Scientist: The target is the carbon storage regulator of Pseudomonadota. Our nanobody sits on its strands and adjoining loops.

Target sequence: MLILTRRSGQSIRLMPDPGLDPATPIGDLFRGGPIQIYVWYMDEDRLRLGIEAPAKIVVLRDELLAKKR

Starting nanobody: QVQLQESGGGLVMTGGSLRLSCAVSGRALDRYVVAWFRQAPGKEREFVSGMILKYELTYSADSVKDRFTISRDKTKNTVYLQMNSLKPEDTAVYYCAAMRVGRYLDLGEISEYDYWGQGTQVTVSS

Predicted complex (target, then binder):
Amino acid sequence: MLILTRRSGQSIRLMPDPGLDPATPIGDLFRGGPIQIYVWYMDEDRLRLGIEAPAKIVVLRDELLAKKR
Amino acid sequence: QVQLQESGGGLVMTGGSLRLSCAVSGRALDRYVVAWFRQAPGKEREFVSGMILKYELTYSADSVKDRFTISRDKTKNTVYLQMNSLKPEDTAVYYCAAMRVGRYLDLGEISEYDYWGQGTQVTVSS
Repeated sequence: MLILTRRSGQSIRLMPDPGLDPATPIGDLFRGGPIQIYVWYMDEDRLRLGIEAPAKIVVLRDELLAKKR
Repeated sequence: QVQLQESGGGLVMTGGSLRLSCAVSGRALDRYVVAWFRQAPGKEREFVSGMILKYELTYSADSVKDRFTISRDKTKNTVYLQMNSLKPEDTAVYYCAAMRVGRYLDLGEISEYDYWGQGTQVTVSS
């Protein structure tokens, strides 16, 4: 499980592992279970997230992305 | 096996432009992130810009995102850093680096990069 802190306007991205065969049926991606996102309130500025994802789904922290506004 | 070789560094005046090149060789390159880091004298090496090769998704540090552009020529297996509006604070050794995409991906985490080039010096004069 990935645990991280997010502020307003920040995000995370979920994407297929680059090695995933594109012919893989979508149901096979979730054979090990769903994507589960846990949320804890920390304070007015911050949330703590816990993310569980299937093995072939990459969880990317996006604070290095170009800002959307 | 991933091998990286930088080129294109040099001396340039403030406001000028340079394009750095990173020749990338190896197998299954689409499973990798290629990123540029830089290290100025007396400072820690820092993330500049990176690309998830499979999707050509790019990420840049806030300090450079309006001036630097990362791109790829897949036919030449080369990743470029186009640096515009250069400032003296951009003076550094620039390194090309690669990491394999894992389950939890943070492009700015320097300890995740297993493959490094030798570096190329960029000097911006006032």

Colleague: Structures and outcomes here are all computed predictions, plausible but unverified. Numbering runs sequentially along each chain, not by an antibody scheme. Changes are always in the binder, and each variant is compared with the template, the best design so far.

Scientist: Y59 in CDR2 rests on target L60 and L65, while L107 in CDR3 grazes target L60 and L64. True or false: Y59→E with L107→F would cost some binding.

Colleague: False; predicted binding is about the same, and the template stays. F107 meets target L60. E59 forms a salt bridge with target R13 but lies near target D62, so attraction and repulsion may cancel.

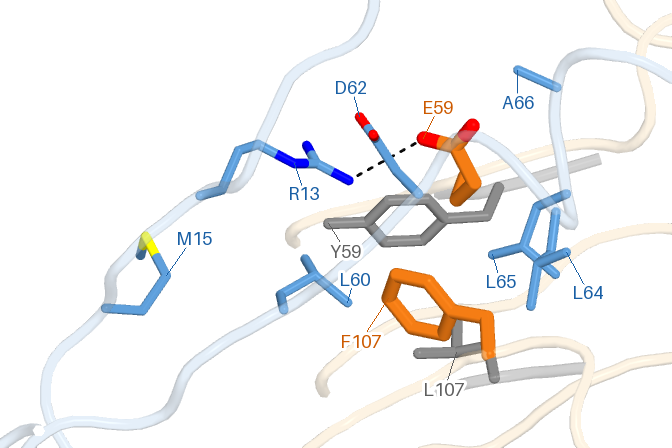
Y59→E and L107→F near target R13, L60 and D62, with old side chains gray, new ones orange and target residues blue. Throughout, dashed lines are the polar contacts of just the one model drawn; the discussion ignores those that don't recur across predictions.

Scientist: If L107→M alone replaced that grazing leucine, would the binder lose grip?

Colleague: No, its modelled grip barely shifts, so leucine stays. Methionine sits more fully against target L60, apparently to little benefit.

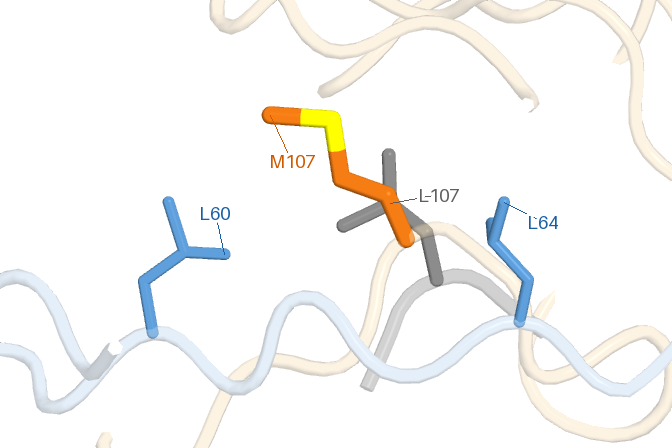
L107→M beside target L60 and L64.

Scientist: In CDR2, K54 touches target P18, and Y59 target L60 and L65. Could K54→Y with Y59→Q cost some grip?

Colleague: No, the predicted grip tightens, and this becomes the template. Y54 lies against target P18, while Q59 touches target L64 and hydrogen-bonds to the backbone of target R61 and D62. Rings suit proline and amides suit exposed backbone, so either change may help.

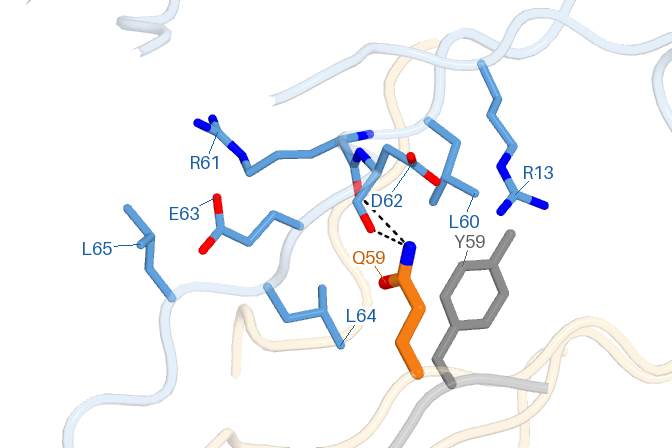
Y59→Q near target R61, D62 and L64.

Scientist: In CDR3, R103 touches target A55 and bonds to the backbone of target A53 and V59. Y104 covers target M1, L2 and V59. True or false: R103→S with Y104→A would cost binding.

Colleague: True, the predicted loss is large, with no reliable placement. Such short side chains probably leave this patch uncovered.

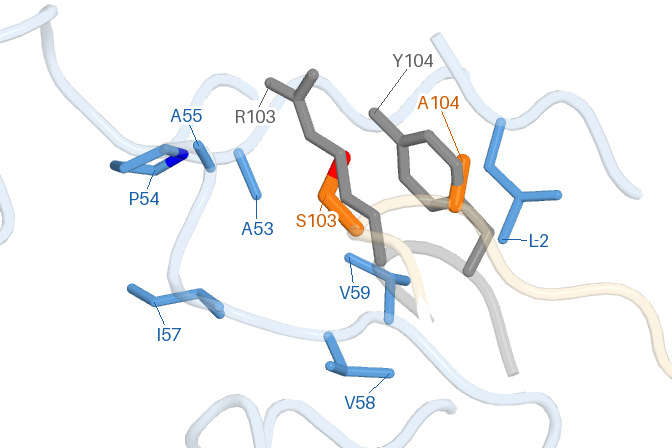
R103→S and Y104→A with target L2, A53 and V59.

Scientist: R31 in CDR1 touches target G19; L57 in CDR2, target R13, M15 and L60; V101 in CDR3, target P18 and V58. Would a variant with R31→L, L57→I and V101→T lose grip?

Colleague: No, its computed grip tightens, and all three carry forward. L31 meets target P18, I57 keeps target M15, and T101 keeps valine's partners. Binder R100 gains a salt bridge with target D17. Better coverage of that loop may explain the gain, though no change is isolated.

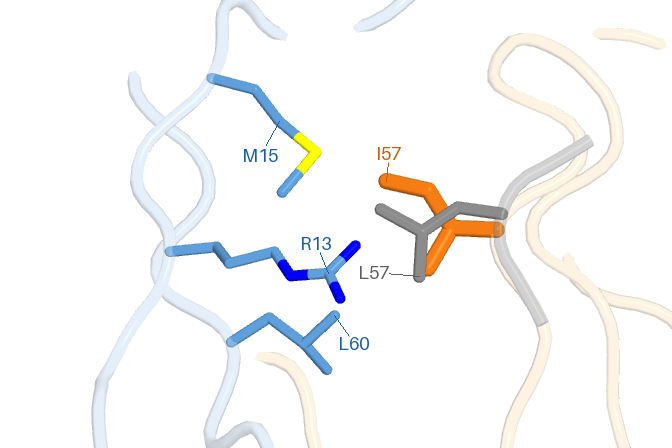
L57→I near target R13, M15 and L60.

Scientist: R103 now rests against target A53 and A55, still bonding to the A53 backbone. Could R103→Y cost some grip?

Colleague: Yes, the predicted grip loosens sharply. Tyrosine keeps only the main-chain bond to target V59, and binder Y104 also loses a hydrogen bond to target A53. A rigid ring probably cannot reproduce arginine's flexible reach.

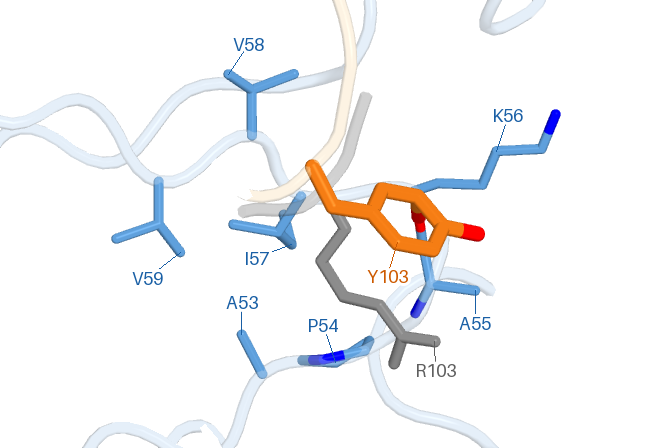
R103→Y beside target A53, A55 and V59.

Scientist: D30 in CDR1 skims target P18. Y55 in CDR2 lies on target M15 and bonds to the backbone of target P16. True or false: D30→P, Y55→R and R103→Y together would cost binding.

Colleague: True, predicted binding falls steeply, and no dependable pose emerges. R103→Y is damaging alone, so the other two cannot be judged.

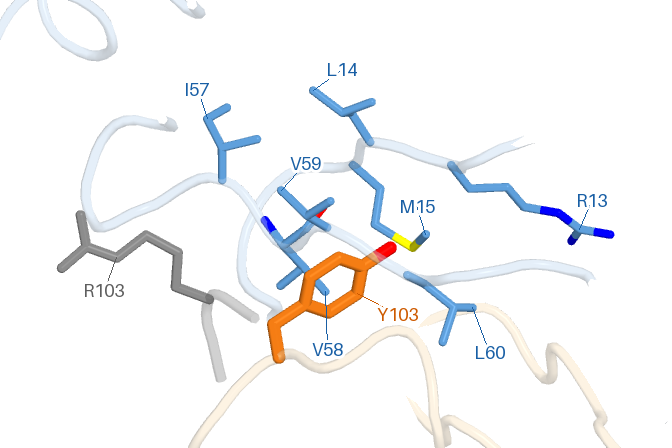
R103→Y, overlaid on the template's pose, with target M15, V58 and V59.

Scientist: Y54 touches target P18, while Y55 and I57 share target M15. With Y54→R, Y55→W and I57→K, would the binder lose grip?

Colleague: Yes, its expected grip is far looser and its position uncertain. Two positive charges and a bulkier ring may fit this nonpolar patch poorly.

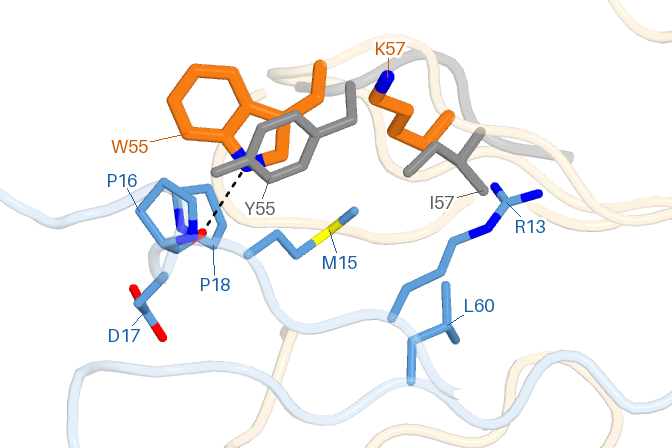
Y55→W and I57→K near target M15, P16 and P18.

Scientist: L31 meets target P18, Y104 covers target M1, L2 and V59, and D106 in CDR3 brushes target R61. Could L31→F, Y104→M and D106→E cost grip?

Colleague: Yes, the modelled grip loosens greatly, leaving no trustworthy contacts. Losing tyrosine's ring and hydrogen bond is one possible cause.

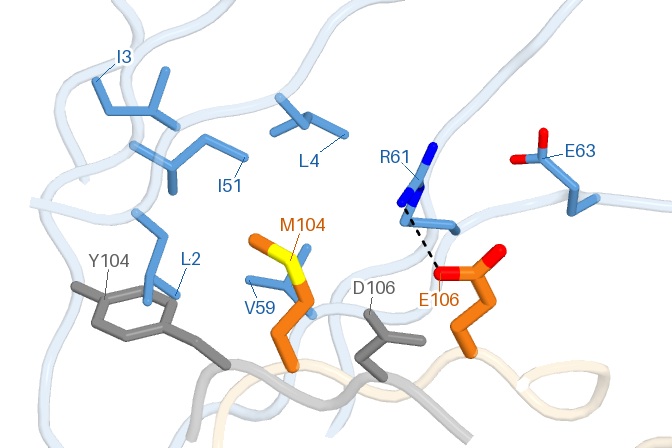
Y104→M and D106→E with target L2, V59 and R61.

Scientist: L31 and Y54 both lean on target P18. True or false: reverting them, L31→R and Y54→K, would cost binding.

Colleague: True, much predicted binding is lost. R31 returns to target G19 and K54 stays on target P18, but binder R100 loses its bridge to target D17, and binder T101 leaves target V58. This suggests the proline prefers uncharged neighbors at one or both positions.

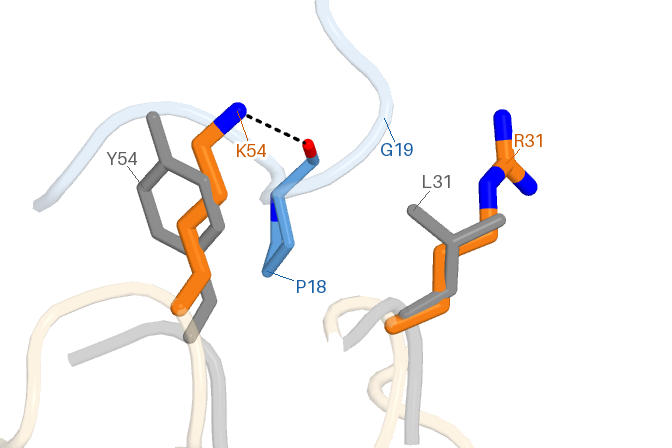
L31→R and Y54→K beside target P18 and G19.

Scientist: Y54 touches target P18, Q59 bonds to target R61's backbone, and Y104 to target A53's. Would a variant with Y54→M, Q59→Y and Y104→T lose grip?

Colleague: Yes, its computed grip is much weaker, without a settled pose. Threonine may be too short to replace tyrosine, but any of the three could contribute.

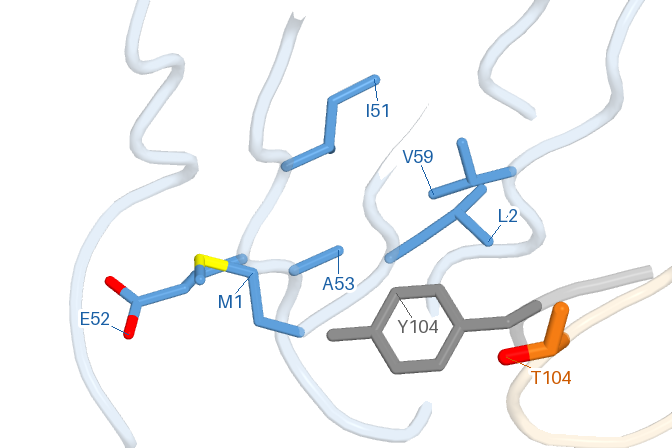
Y104→T, overlaid on the template's pose, with target M1, L2 and A53.

Scientist: G102 in CDR3 only grazes target V58. Could G102→I cost some grip?

Colleague: No, the predicted grip tightens, making this the template. Isoleucine also just grazes target V58, though binder Q59 regains target L64. The contacts explain little; perhaps a branched residue steadies the loop.

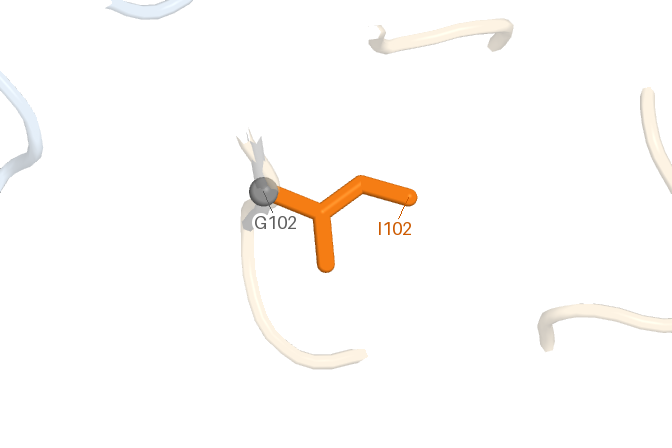
G102→I, with no target residue near enough to draw.

Scientist: Besides its backbone bond, Q59 touches target L60 and L64. T101 meets target P18 and V58. True or false: Q59→V with T101→M would cost binding.

Colleague: True, predicted binding drops. M101 adds target M15, and V59 touches target D62 and L64, but valine's side chain cannot hydrogen-bond. That loss, or methionine's bulk, may be responsible.

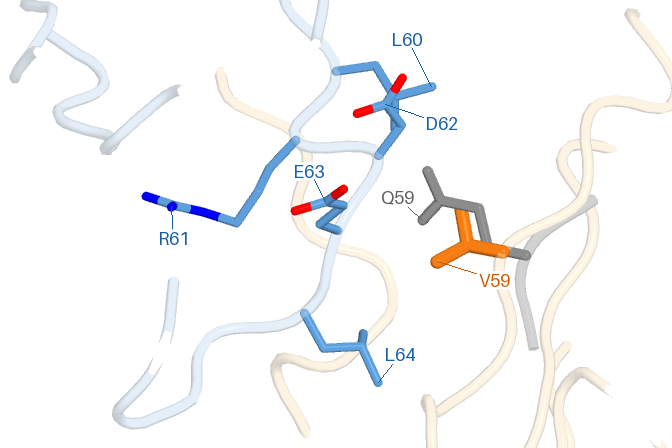
Q59→V near target R61, D62 and L64.

Scientist: Y104 covers target M1, L2 and V59 and bonds to target A53, while G108 in CDR3 skims target L64. With Y104→H and G108→A, would the binder lose grip?

Colleague: Yes, its modelled grip loosens greatly. H104 retains only target L2, and A108 has no lasting contact. The smaller, more polar ring probably fills the site poorly.

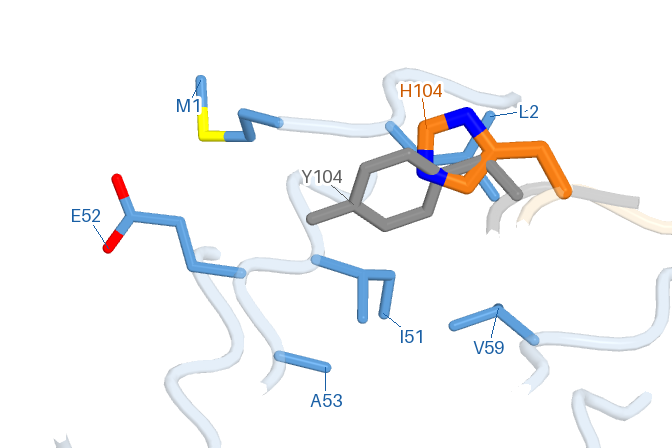
Y104→H with target M1, L2, A53 and V59.

Scientist: Could Y104→S alone, at that same patch, cost grip?

Colleague: Yes, the predicted loss is large. Serine touches only target L2, and binder R103 stops nestling against target A53 and A55. This isolates tyrosine's importance and suggests it also supports its neighbor.

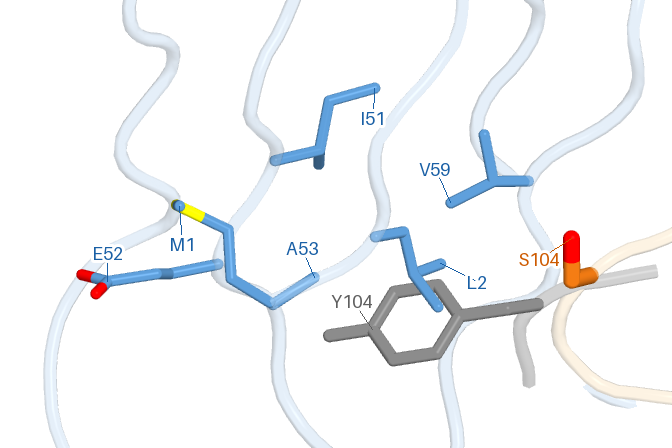
Y104→S with target M1, L2, A53 and V59.

Scientist: L105 in CDR3 lies across target V58 and L60, pairing backbones with target V59. L31 touches target P18, and D106 now brushes target L64 and K67. True or false: L31→E, L105→Y and D106→Y would cost binding.

Colleague: True, expected binding falls heavily, with no clear placement. Bulky rings might disrupt the strand pairing, or glutamate might be unwelcome near target D17.

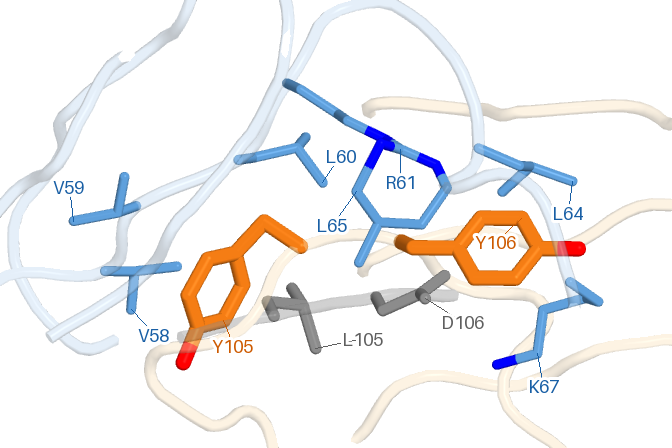
L105→Y and D106→Y, overlaid on the template's pose, with target V58, L60 and R61.

Scientist: L31 meets target P18, I102 grazes target V58, and Y104 bonds to target A53. Would a variant with L31→Y, I102→W and Y104→F lose grip?

Colleague: Yes, its computed grip is far weaker and its pose unresolved. The missing hydroxyl could matter, but so could crowding from the two added rings.

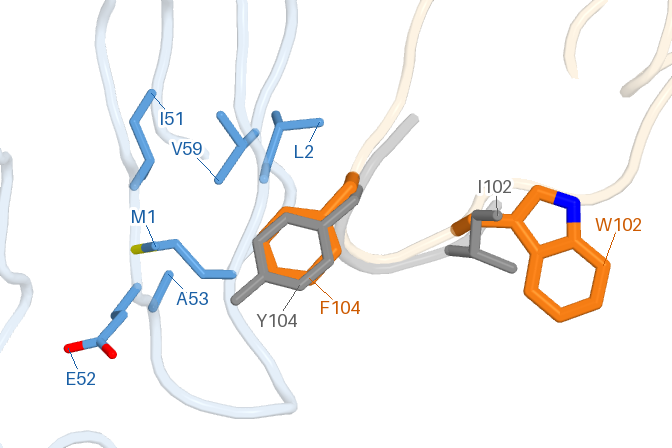
Y104→F and I102→W with target L2, A53 and V59.

Scientist: Which design comes out best?

Colleague: The template carrying R31→L, K54→Y, L57→I, Y59→Q, V101→T and G102→I. It is predicted to bind far better than the start, with a confidently modelled interface.

Final sequence: QVQLQESGGGLVMTGGSLRLSCAVSGRALDLYVVAWFRQAPGKEREFVSGMILYYEITQSADSVKDRFTISRDKTKNTVYLQMNSLKPEDTAVYYCAAMRTIRYLDLGEISEYDYWGQGTQVTVSS

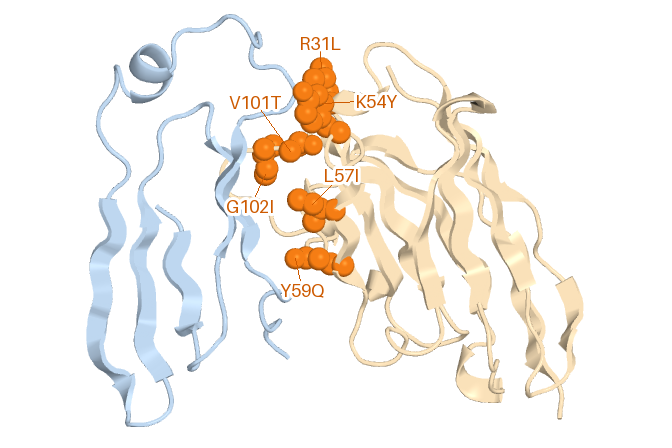
The final complex, target pale blue and binder pale orange, with changed side chains as orange spheres.

Scientist: What does this target want from a binder?

Colleague: The predictions favor a CDR3 that pairs with the target's strand at V59. Single changes support arginine at binder position 103, reaching target A53; tyrosine at 104, covering the target's N-terminus; and isoleucine over glycine at 102. Binder L105 supplies nonpolar contact along the strand.

With less certainty, since the changes come in groups, they favor uncharged binder residues L31, Y54 and T101 around target P18, binder Y55 and I57 against target M15, and a hydrogen-bonding glutamine at binder position 59. Binder R100 and E109 add salt bridges to target D17 and K67, respectively. The predictions argue against shrinking binder Y104, replacing binder R103 with tyrosine, or adding positive charges around target M15 and P18.